The target was a partition protein from Pseudomonadota, possibly a single domain of it.

Target sequence: MNIVGPTGFKELLAADSVQDTVIRGEIKGLVIALRVGEKDFVLGRSRGGVRYFYSIDGAASVLIQYGINQFDLDLRGWLPRTLTKNQKRQSLPGSTSEDI

Starting nanobody, numbered sequentially along the chain: AVQLQASGGGFVQPGGSLRLSCAASGFTSDIIAMGWFRQAPGKEREFVSYIRLPIDLTYYEDSVKGRFTISRDNSKNTVYLQMNSLRAEDTATYYCAAKLSGLGARSEDDYDYWGQGTQVTVSS

In silico complex, binder last:
């Protein structure tokens, strides 16, 4: 799994190097996935590691602020908080899904 | 009716400056990028610069980088192209364009609406 930070994402997008974007469900939360040429990346945090979101609205807001208003959802690995009986906090150890 | 109105062209000496304006009106969907293209007589239309909205992420064709600046004013839906250090090869009709969807922004096929163009002539 290749990771690109926010600065790298902006550079790739500006140069028309991003061919596709998807909000994808994973075990730890939602990620923003990018296709760049033949390689797949996920959006990372500025300090490193994958950026996880706990809501579609949060992930979509990042894409929309970059002028990306059409993208796919692949939610096979994710349950919304409204569908989990015990979801009082994120179940991920020591993490939140929205780092700024 | 959707309109893009380009203006600010003119006649200028080499080394001079011009500022082009592109005013968008009548759009019911959000504009996600605005672009400038140019076409010299007998040539294909070529990419100059774009700005993605709302974050104002900019990109420039190599031959204009450092000389041209794309920007947007606070009055919404007006985009500028500040052209400094103009050269004879910058002579062209300049067109602004608006993008409503999709990812690419460097090709004319990436844009949905086009202005009528404004002439820029650089000659001594």
């Amino acid at each position: 799994m290749n990771i690109v930070g926010p600065t790298g994402f902006k550079e790739l997008l500006a140069a028309d190097s991003v061919q596709d974007t998807v909000i994808r469900g994973e075990i730890k939360g939602l990620v923003i996935a990018l296709r760049v040429g033949e390689k797949d990346f996920v959006l990372g945090r500025s300090r490193g590691g994958v950026r996880y979101f706990y809501s579609i609205d949060g992930a979509a807001s990042v894409l929309i602020q970059y002028g990306i208003n059409q993208f796919d959802l692949d939610l096979r690995g994710w349950l919304p908080r409204t569908l989990t009986k015990n979801q009082k906090r994120q179940s991920l150890p020591g993490s939140t899904s929205e780092d700024i | 009716a959707v309109q893009l109105q380009a203006s600010g062209g003119g006649f200028v000496q080499p080394g001079g400056s011009l500022r082009l304006s592109c005013a968008a009106s009548g759009f019911t969907s959000d504009i996600i990028a605005m672009g400038w293209f140019r076409q010299a007589p007998g040539k294909e239309r070529e990419f100059v610069s774009y700005i993605r909205l709302p974050i104002d992420l900019t990109y420039y064709e190599d031959s204009v980088k450092g000389r041209f600046t794309i920007s947007r004013d606070n009055s919404k839906n007006t985009v500028y192209l500040q052209m400094n250090s103009l050269r004879a090869e910058d002579t062209a009709t300049y067109y602004c364009a608006a993008k409503l969807s999709g990812l690419g922004a460097r090709s004319e096929d990436d844009y949905d609406y086009w202005g009528q163009g404004t002439q820029v002539t650089v000659s001594s």

All structures and binding effects described here were predicted by computation, not measured in a laboratory.

## Variant 1: Tyr50Trp

Tyr50, in the binder's CDR2, lay against target Ala14 and hydrogen-bonded to the backbone of Leu13 and Ala14. When Tyr50Trp was introduced into the starting design, predicted binding was essentially unchanged, and tyrosine stayed.

Tryptophan kept the Ala14 packing without either hydrogen bond, while binder Arg52 exchanged its contacts with target Leu13 and Asp16 for one with Tyr66. A large aromatic ring may have mattered more here than the hydroxyl.

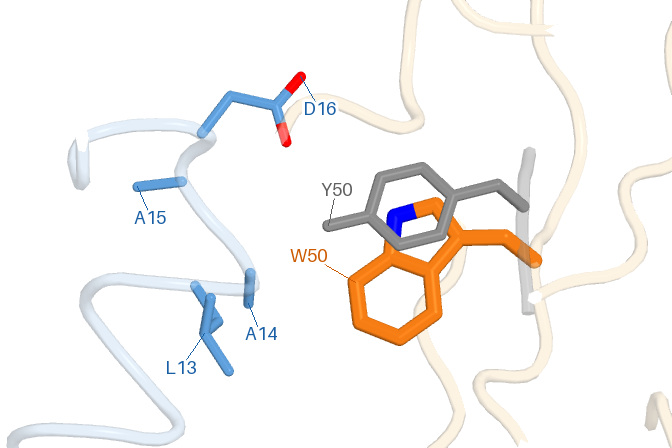
Tyr50Trp beside target Leu13, Ala14, Ala15 and Asp16, with the old side chain gray, the new one orange and the target blue. Throughout, dashed lines are the polar contacts of just the one model drawn; a bond that most other predictions lack is treated as absent in the text.

## Variant 2: Arg52Val

Arg52 in CDR2 touched target Leu13 and formed a salt bridge with Asp16. With Arg52Val, predicted binding suffered badly.

The variant could not be placed reliably on the target. Short, nonpolar valine probably lacked the reach and hydrogen-bonding capacity of arginine.

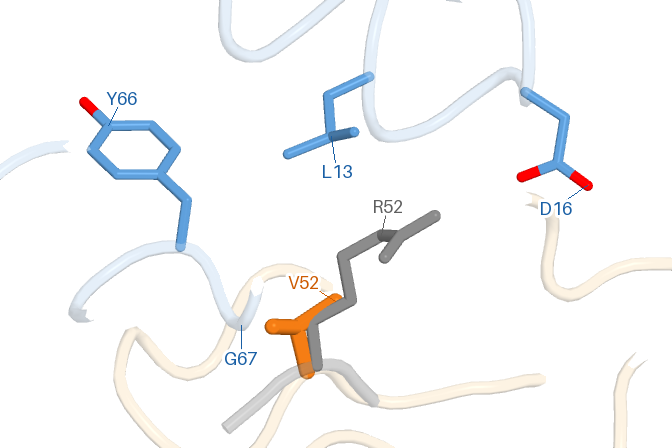
Arg52Val, overlaid on the earlier pose, near target Leu13, Asp16, Tyr66 and Gly67.

## Variant 3: Ser101Asp

Ser101 in CDR3 rested against target Gln70. Between Ser101Asp and the current lead, the predicted advantage went to the lead by a wide margin.

No dependable binding mode emerged. Aspartate is larger than serine and costly to strip of water, so this site may have tolerated neither the bulk nor the charge.

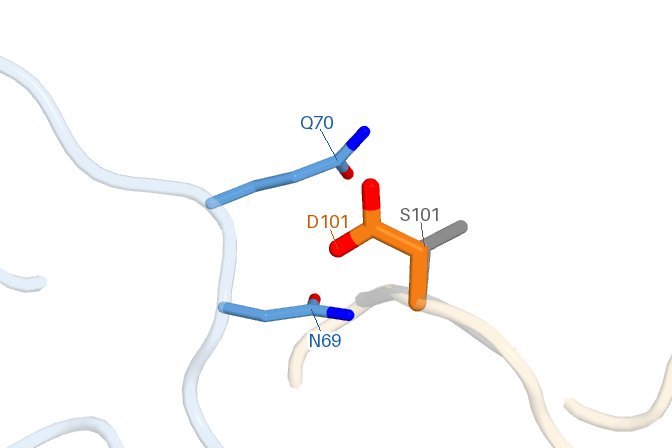
Ser101Asp, overlaid on the earlier pose, near target Asn69 and Gln70.

## Variant 4: Ala105Tyr

Ala105 in CDR3 hydrogen-bonded through its backbone to target Asp16. Ala105Tyr amounted to a large predicted setback.

The binder's position became uncertain. A backbone bond requires a close approach, which a bulky ring may have obstructed.

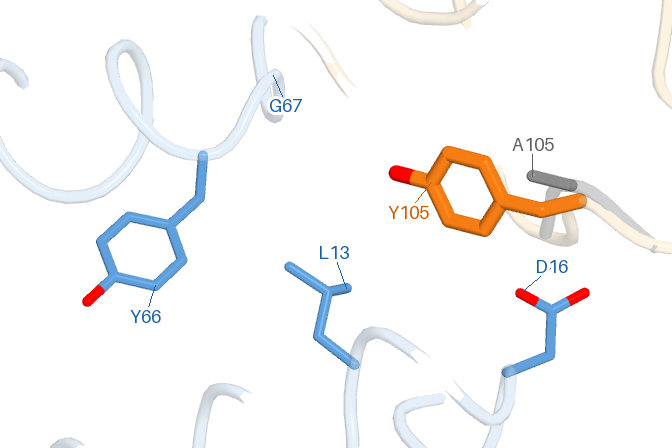
Ala105Tyr, overlaid on the earlier pose, near target Leu13, Asp16, Tyr66 and Gly67.

## Variant 5: Leu53Phe

Leu53 in CDR2 shared a backbone-to-backbone hydrogen bond with target Gly67. When Leu53Phe was introduced, predicted binding improved, and this variant became the current lead.

Phenylalanine kept that bond and added no contact of its own. Neighboring binder Arg52 lost its salt bridge with target Asp16, but gained packing against Tyr66 and Gly67 and a hydrogen bond to the Gly67 backbone. The ring may therefore have helped indirectly, by changing how the loop presented Arg52.

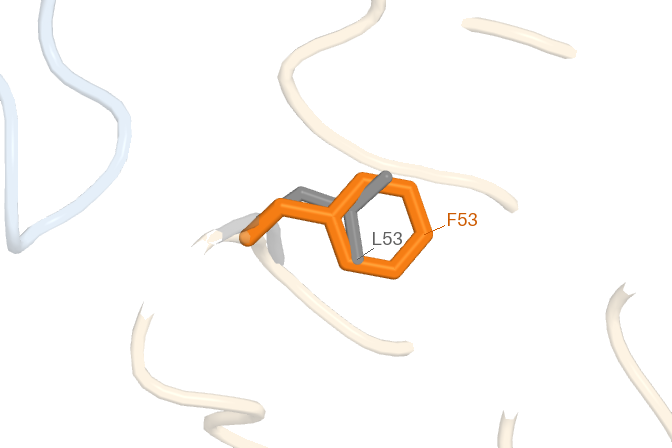
Leu53Phe, with no target residue close enough to be drawn.

## Variant 6: Asp30Gly

Asp30 in CDR1 had no consistent contact with the target. With Asp30Gly, computed binding improved, and the substitution joined Phe53 in the current lead.

Glycine made no lasting contact either, so the contacts did not explain the gain. Removing a negative charge or freeing the CDR1 backbone might have contributed.

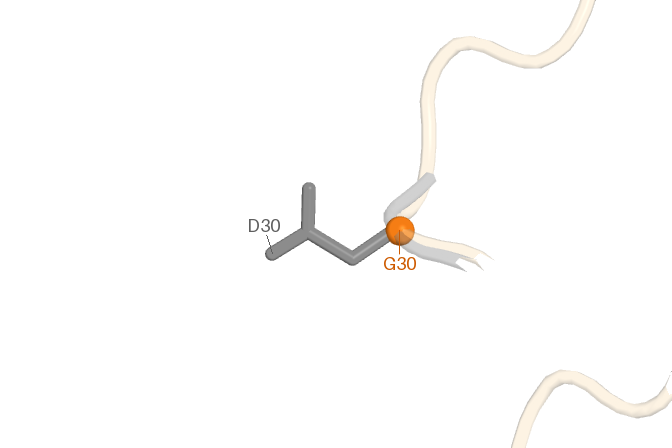
Asp30Gly, with no target residue near enough to appear.

## Variant 7: Tyr59Asn

Tyr59 in CDR2 covered Ala14 and Ala15 on a target helix. Tyr59Asn against the current lead gave a large predicted advantage to the lead.

Asparagine still touched Ala14 and added a hydrogen bond to its backbone, but no longer reached Ala15. Binder Ser101 and Arg106 also lost hydrogen bonds to target Gln70 and Ala15, respectively, although binder Tyr50 gained one to Asp16. The new polar contacts apparently could not replace a broad ring lying over two methyl groups.

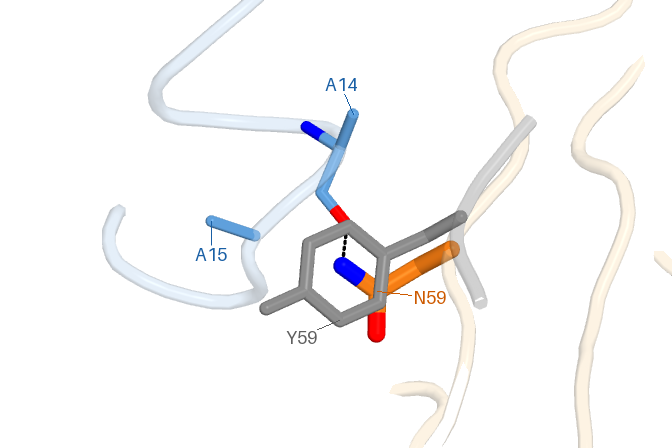
Tyr59Asn beside target Ala14 and Ala15.

## Variant 8: Arg106Thr

Arg106 in CDR3 hydrogen-bonded to the backbone of target Ala15, lay against Asp16 and bonded to that aspartate through its own backbone. Arg106Thr was a major setback in the predictions.

Threonine kept both Asp16 contacts and added a side-chain hydrogen bond there, but the Ala15 bond disappeared, as did the contact of binder Ile55 with target Lys10. Threonine was probably too short to reach the backbone of the target helix.

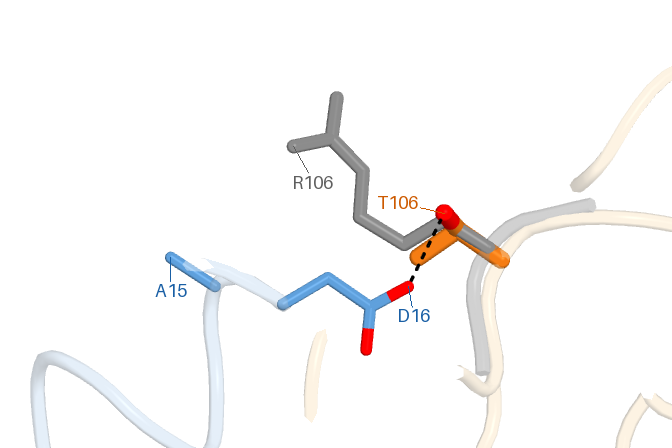
Arg106Thr beside target Ala15 and Asp16.

## Variant 9: Pro54Ile

Pro54 in CDR2 sat against target Gln65. When Pro54Ile entered the current lead, modelled binding was greatly weakened.

The complex had no trustworthy arrangement. Proline restricts the backbone, and it may have held CDR2 in the shape its neighbors needed to meet the target.

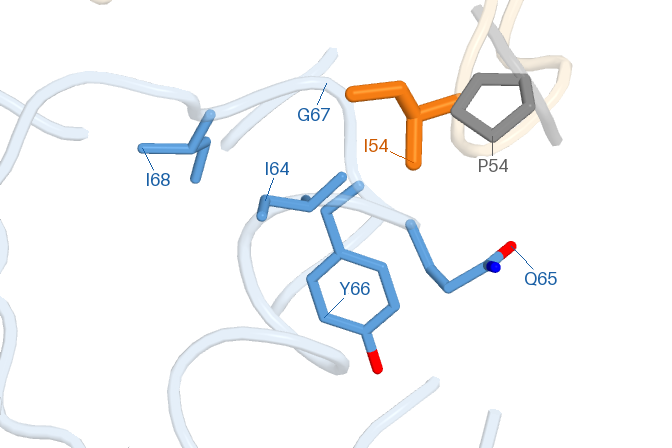
Pro54Ile, overlaid on the earlier pose, near target Ile64 through Ile68.

## Variant 10: Arg52Ser

In the current lead, Arg52 touched target Leu13 and Gly67 and hydrogen-bonded to the backbone of Tyr66 and Gly67. With Arg52Ser, predicted binding fell sharply.

As with valine, no convincing complex resulted. Neither a small polar nor a small nonpolar residue had served, which suggested a need for arginine's length to span two target segments and deliver hydrogen-bond donors.

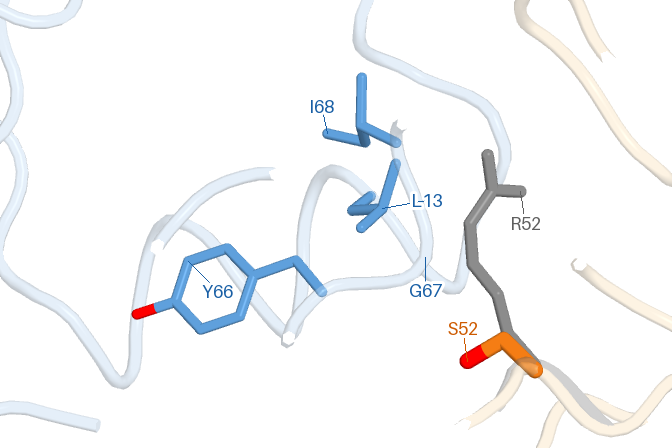
Arg52Ser, overlaid on the earlier pose, near target Leu13, Tyr66, Gly67 and Ile68.

## Variant 11: Arg106His

Binder Arg106 still engaged target Asp16 and the backbone of Ala15. Between Arg106His and the current lead, the predicted advantage went to the variant, which was carried forward.

Histidine preserved the Asp16 contacts, settled against Ala15 and hydrogen-bonded to the Ala14 backbone, while binder Leu57 lost touch with target Leu13. Unlike threonine, it reached the end of the helix, where its flat ring probably fitted well. Since histidine is mostly uncharged at neutral pH, a full positive charge seemed unnecessary.

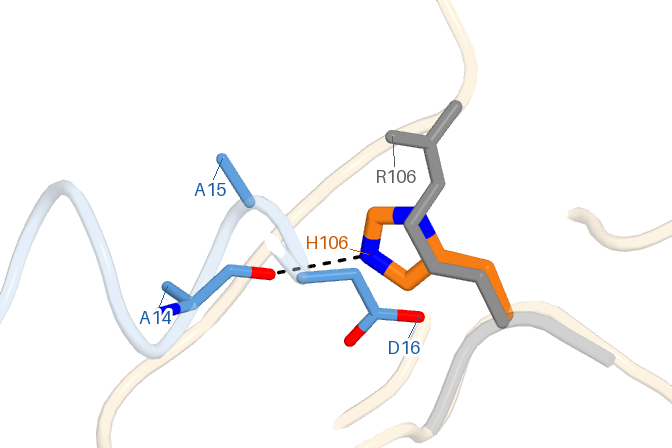
Arg106His beside target Ala14, Ala15 and Asp16.

## Variant 12: His106Asp

The binder's new His106 contacted target Ala14, Ala15 and Asp16. His106Asp proved a severe predicted setback.

Its placement on the target was unresolved. A carboxylate cannot donate a hydrogen bond to a backbone carbonyl, and it probably repelled target Asp16, which already lay near binder Asp110.

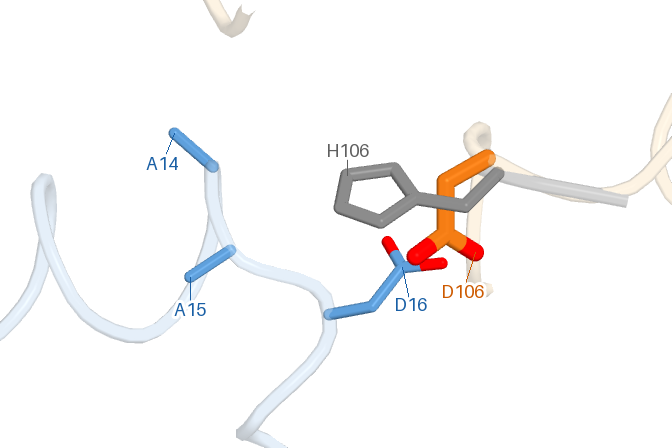
His106Asp, overlaid on the earlier pose, near target Ala14, Ala15 and Asp16.

## Variant 13: Gly102Thr

Gly102 in CDR3 only grazed target Gly67, Asn69 and Gln70. When Gly102Thr was introduced into the current lead, predicted binding became much weaker.

Threonine brushed Asn69 and Gln70. Binder Ile32 lost target Asn69, binder Arg52 traded its hydrogen bond to Tyr66 for packing, and binder Leu57 gained contacts with Leu13 and Ala14. These scattered shifts suggested that glycine allowed a loop shape or close fit that a branched residue disturbed.

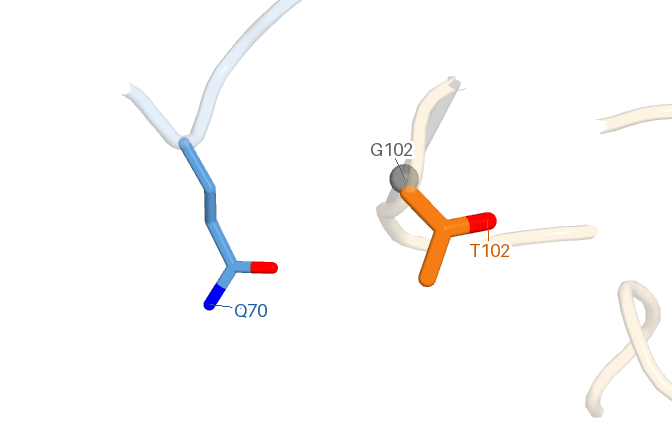
Gly102Thr beside target Gln70.

## Variant 14: Tyr50Ser

Binder Tyr50 still rested on target Ala14 and bonded to the backbone of Leu13 and Ala14. With Tyr50Ser, computed binding suffered heavily.

No reliable bound structure was obtained. Tryptophan had given up the same hydrogen bonds at no evident cost, so the loss of aromatic bulk was the likelier cause.

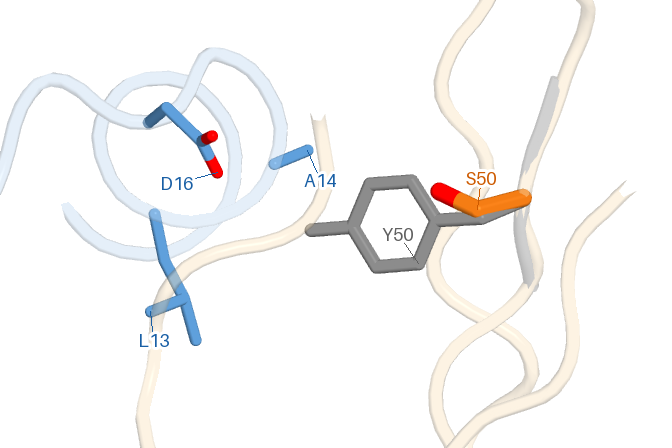
Tyr50Ser, overlaid on the earlier pose, near target Leu13, Ala14 and Asp16.

## Variant 15: Ile32Thr

Ile32 in CDR1 leaned on Gly67 and Asn69 in a target loop. Ile32Thr against the current lead left the predicted advantage with the lead.

Threonine retained only Gly67, and binder Arg52 lost its packing and hydrogen bond to that glycine. Gains elsewhere, including a backbone bond between binder Ile55 and target Gln65, did not compensate. The larger, nonpolar isoleucine probably supported this loop better.

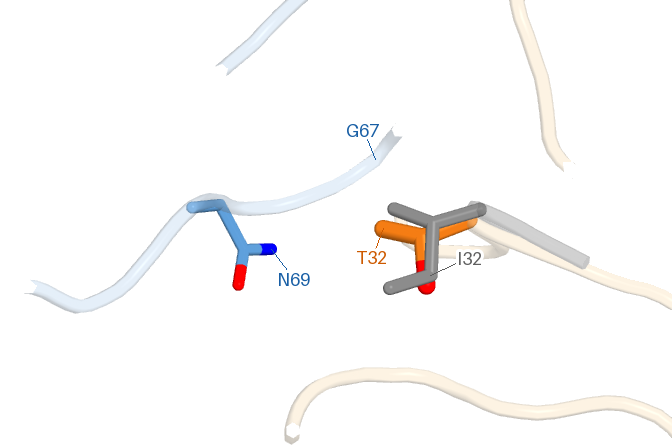
Ile32Thr beside target Gly67 and Asn69.

## Variant 16: Leu103Gly

Leu103 in CDR3 nestled among target Val18, Gln19, Asp20 and Ile68. Leu103Gly was a large setback for predicted binding.

The variant had no well-defined position on the target. Removing the side chain presumably left a gap between the target's strand and loop, and may also have loosened CDR3.

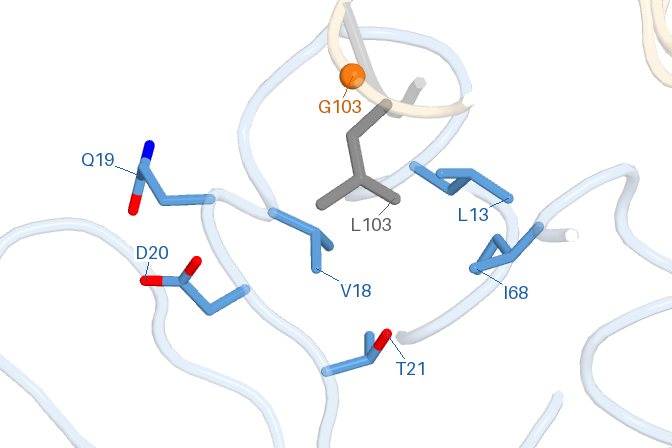
Leu103Gly, overlaid on the earlier pose, near target Leu13, Val18 through Thr21, and Ile68.

## The resulting design

The best design carried Asp30Gly, Leu53Phe and Arg106His. It ranked far above the start in predicted binding, and its interface was modelled with confidence.

Its sequence: AVQLQASGGGFVQPGGSLRLSCAASGFTSGIIAMGWFRQAPGKEREFVSYIRFPIDLTYYEDSVKGRFTISRDNSKNTVYLQMNSLRAEDTATYYCAAKLSGLGAHSEDDYDYWGQGTQVTVSS

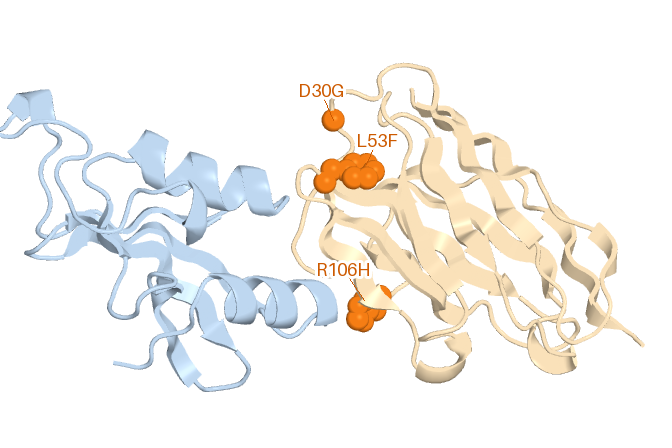
The whole final complex, with the target pale blue, the binder pale orange and the side chains that differ from the start as orange spheres.

## What the predictions favored

Around target Leu13 to Asp16, the predictions favored rings on the binder: a large aromatic at position 50, tyrosine at 59, and histidine at 106, which combined packing with a hydrogen bond to the target backbone. Along target Gln65 to Gln70, they favored the binder's long, hydrogen-bonding Arg52, rigid Pro54 and nonpolar Ile32, with Leu103 bridging from target Ile68 to Val18, Gln19 and Asp20. Binder Phe53 and Gly30 were also preferred, apparently for indirect reasons.

The predictions argued against shrinking these contact residues, adding bulk at binder Gly102 or Ala105, and placing aspartate at binder position 101 or 106. At positions 59 and 106, a new hydrogen bond from a shorter side chain did not make up for the contacts lost.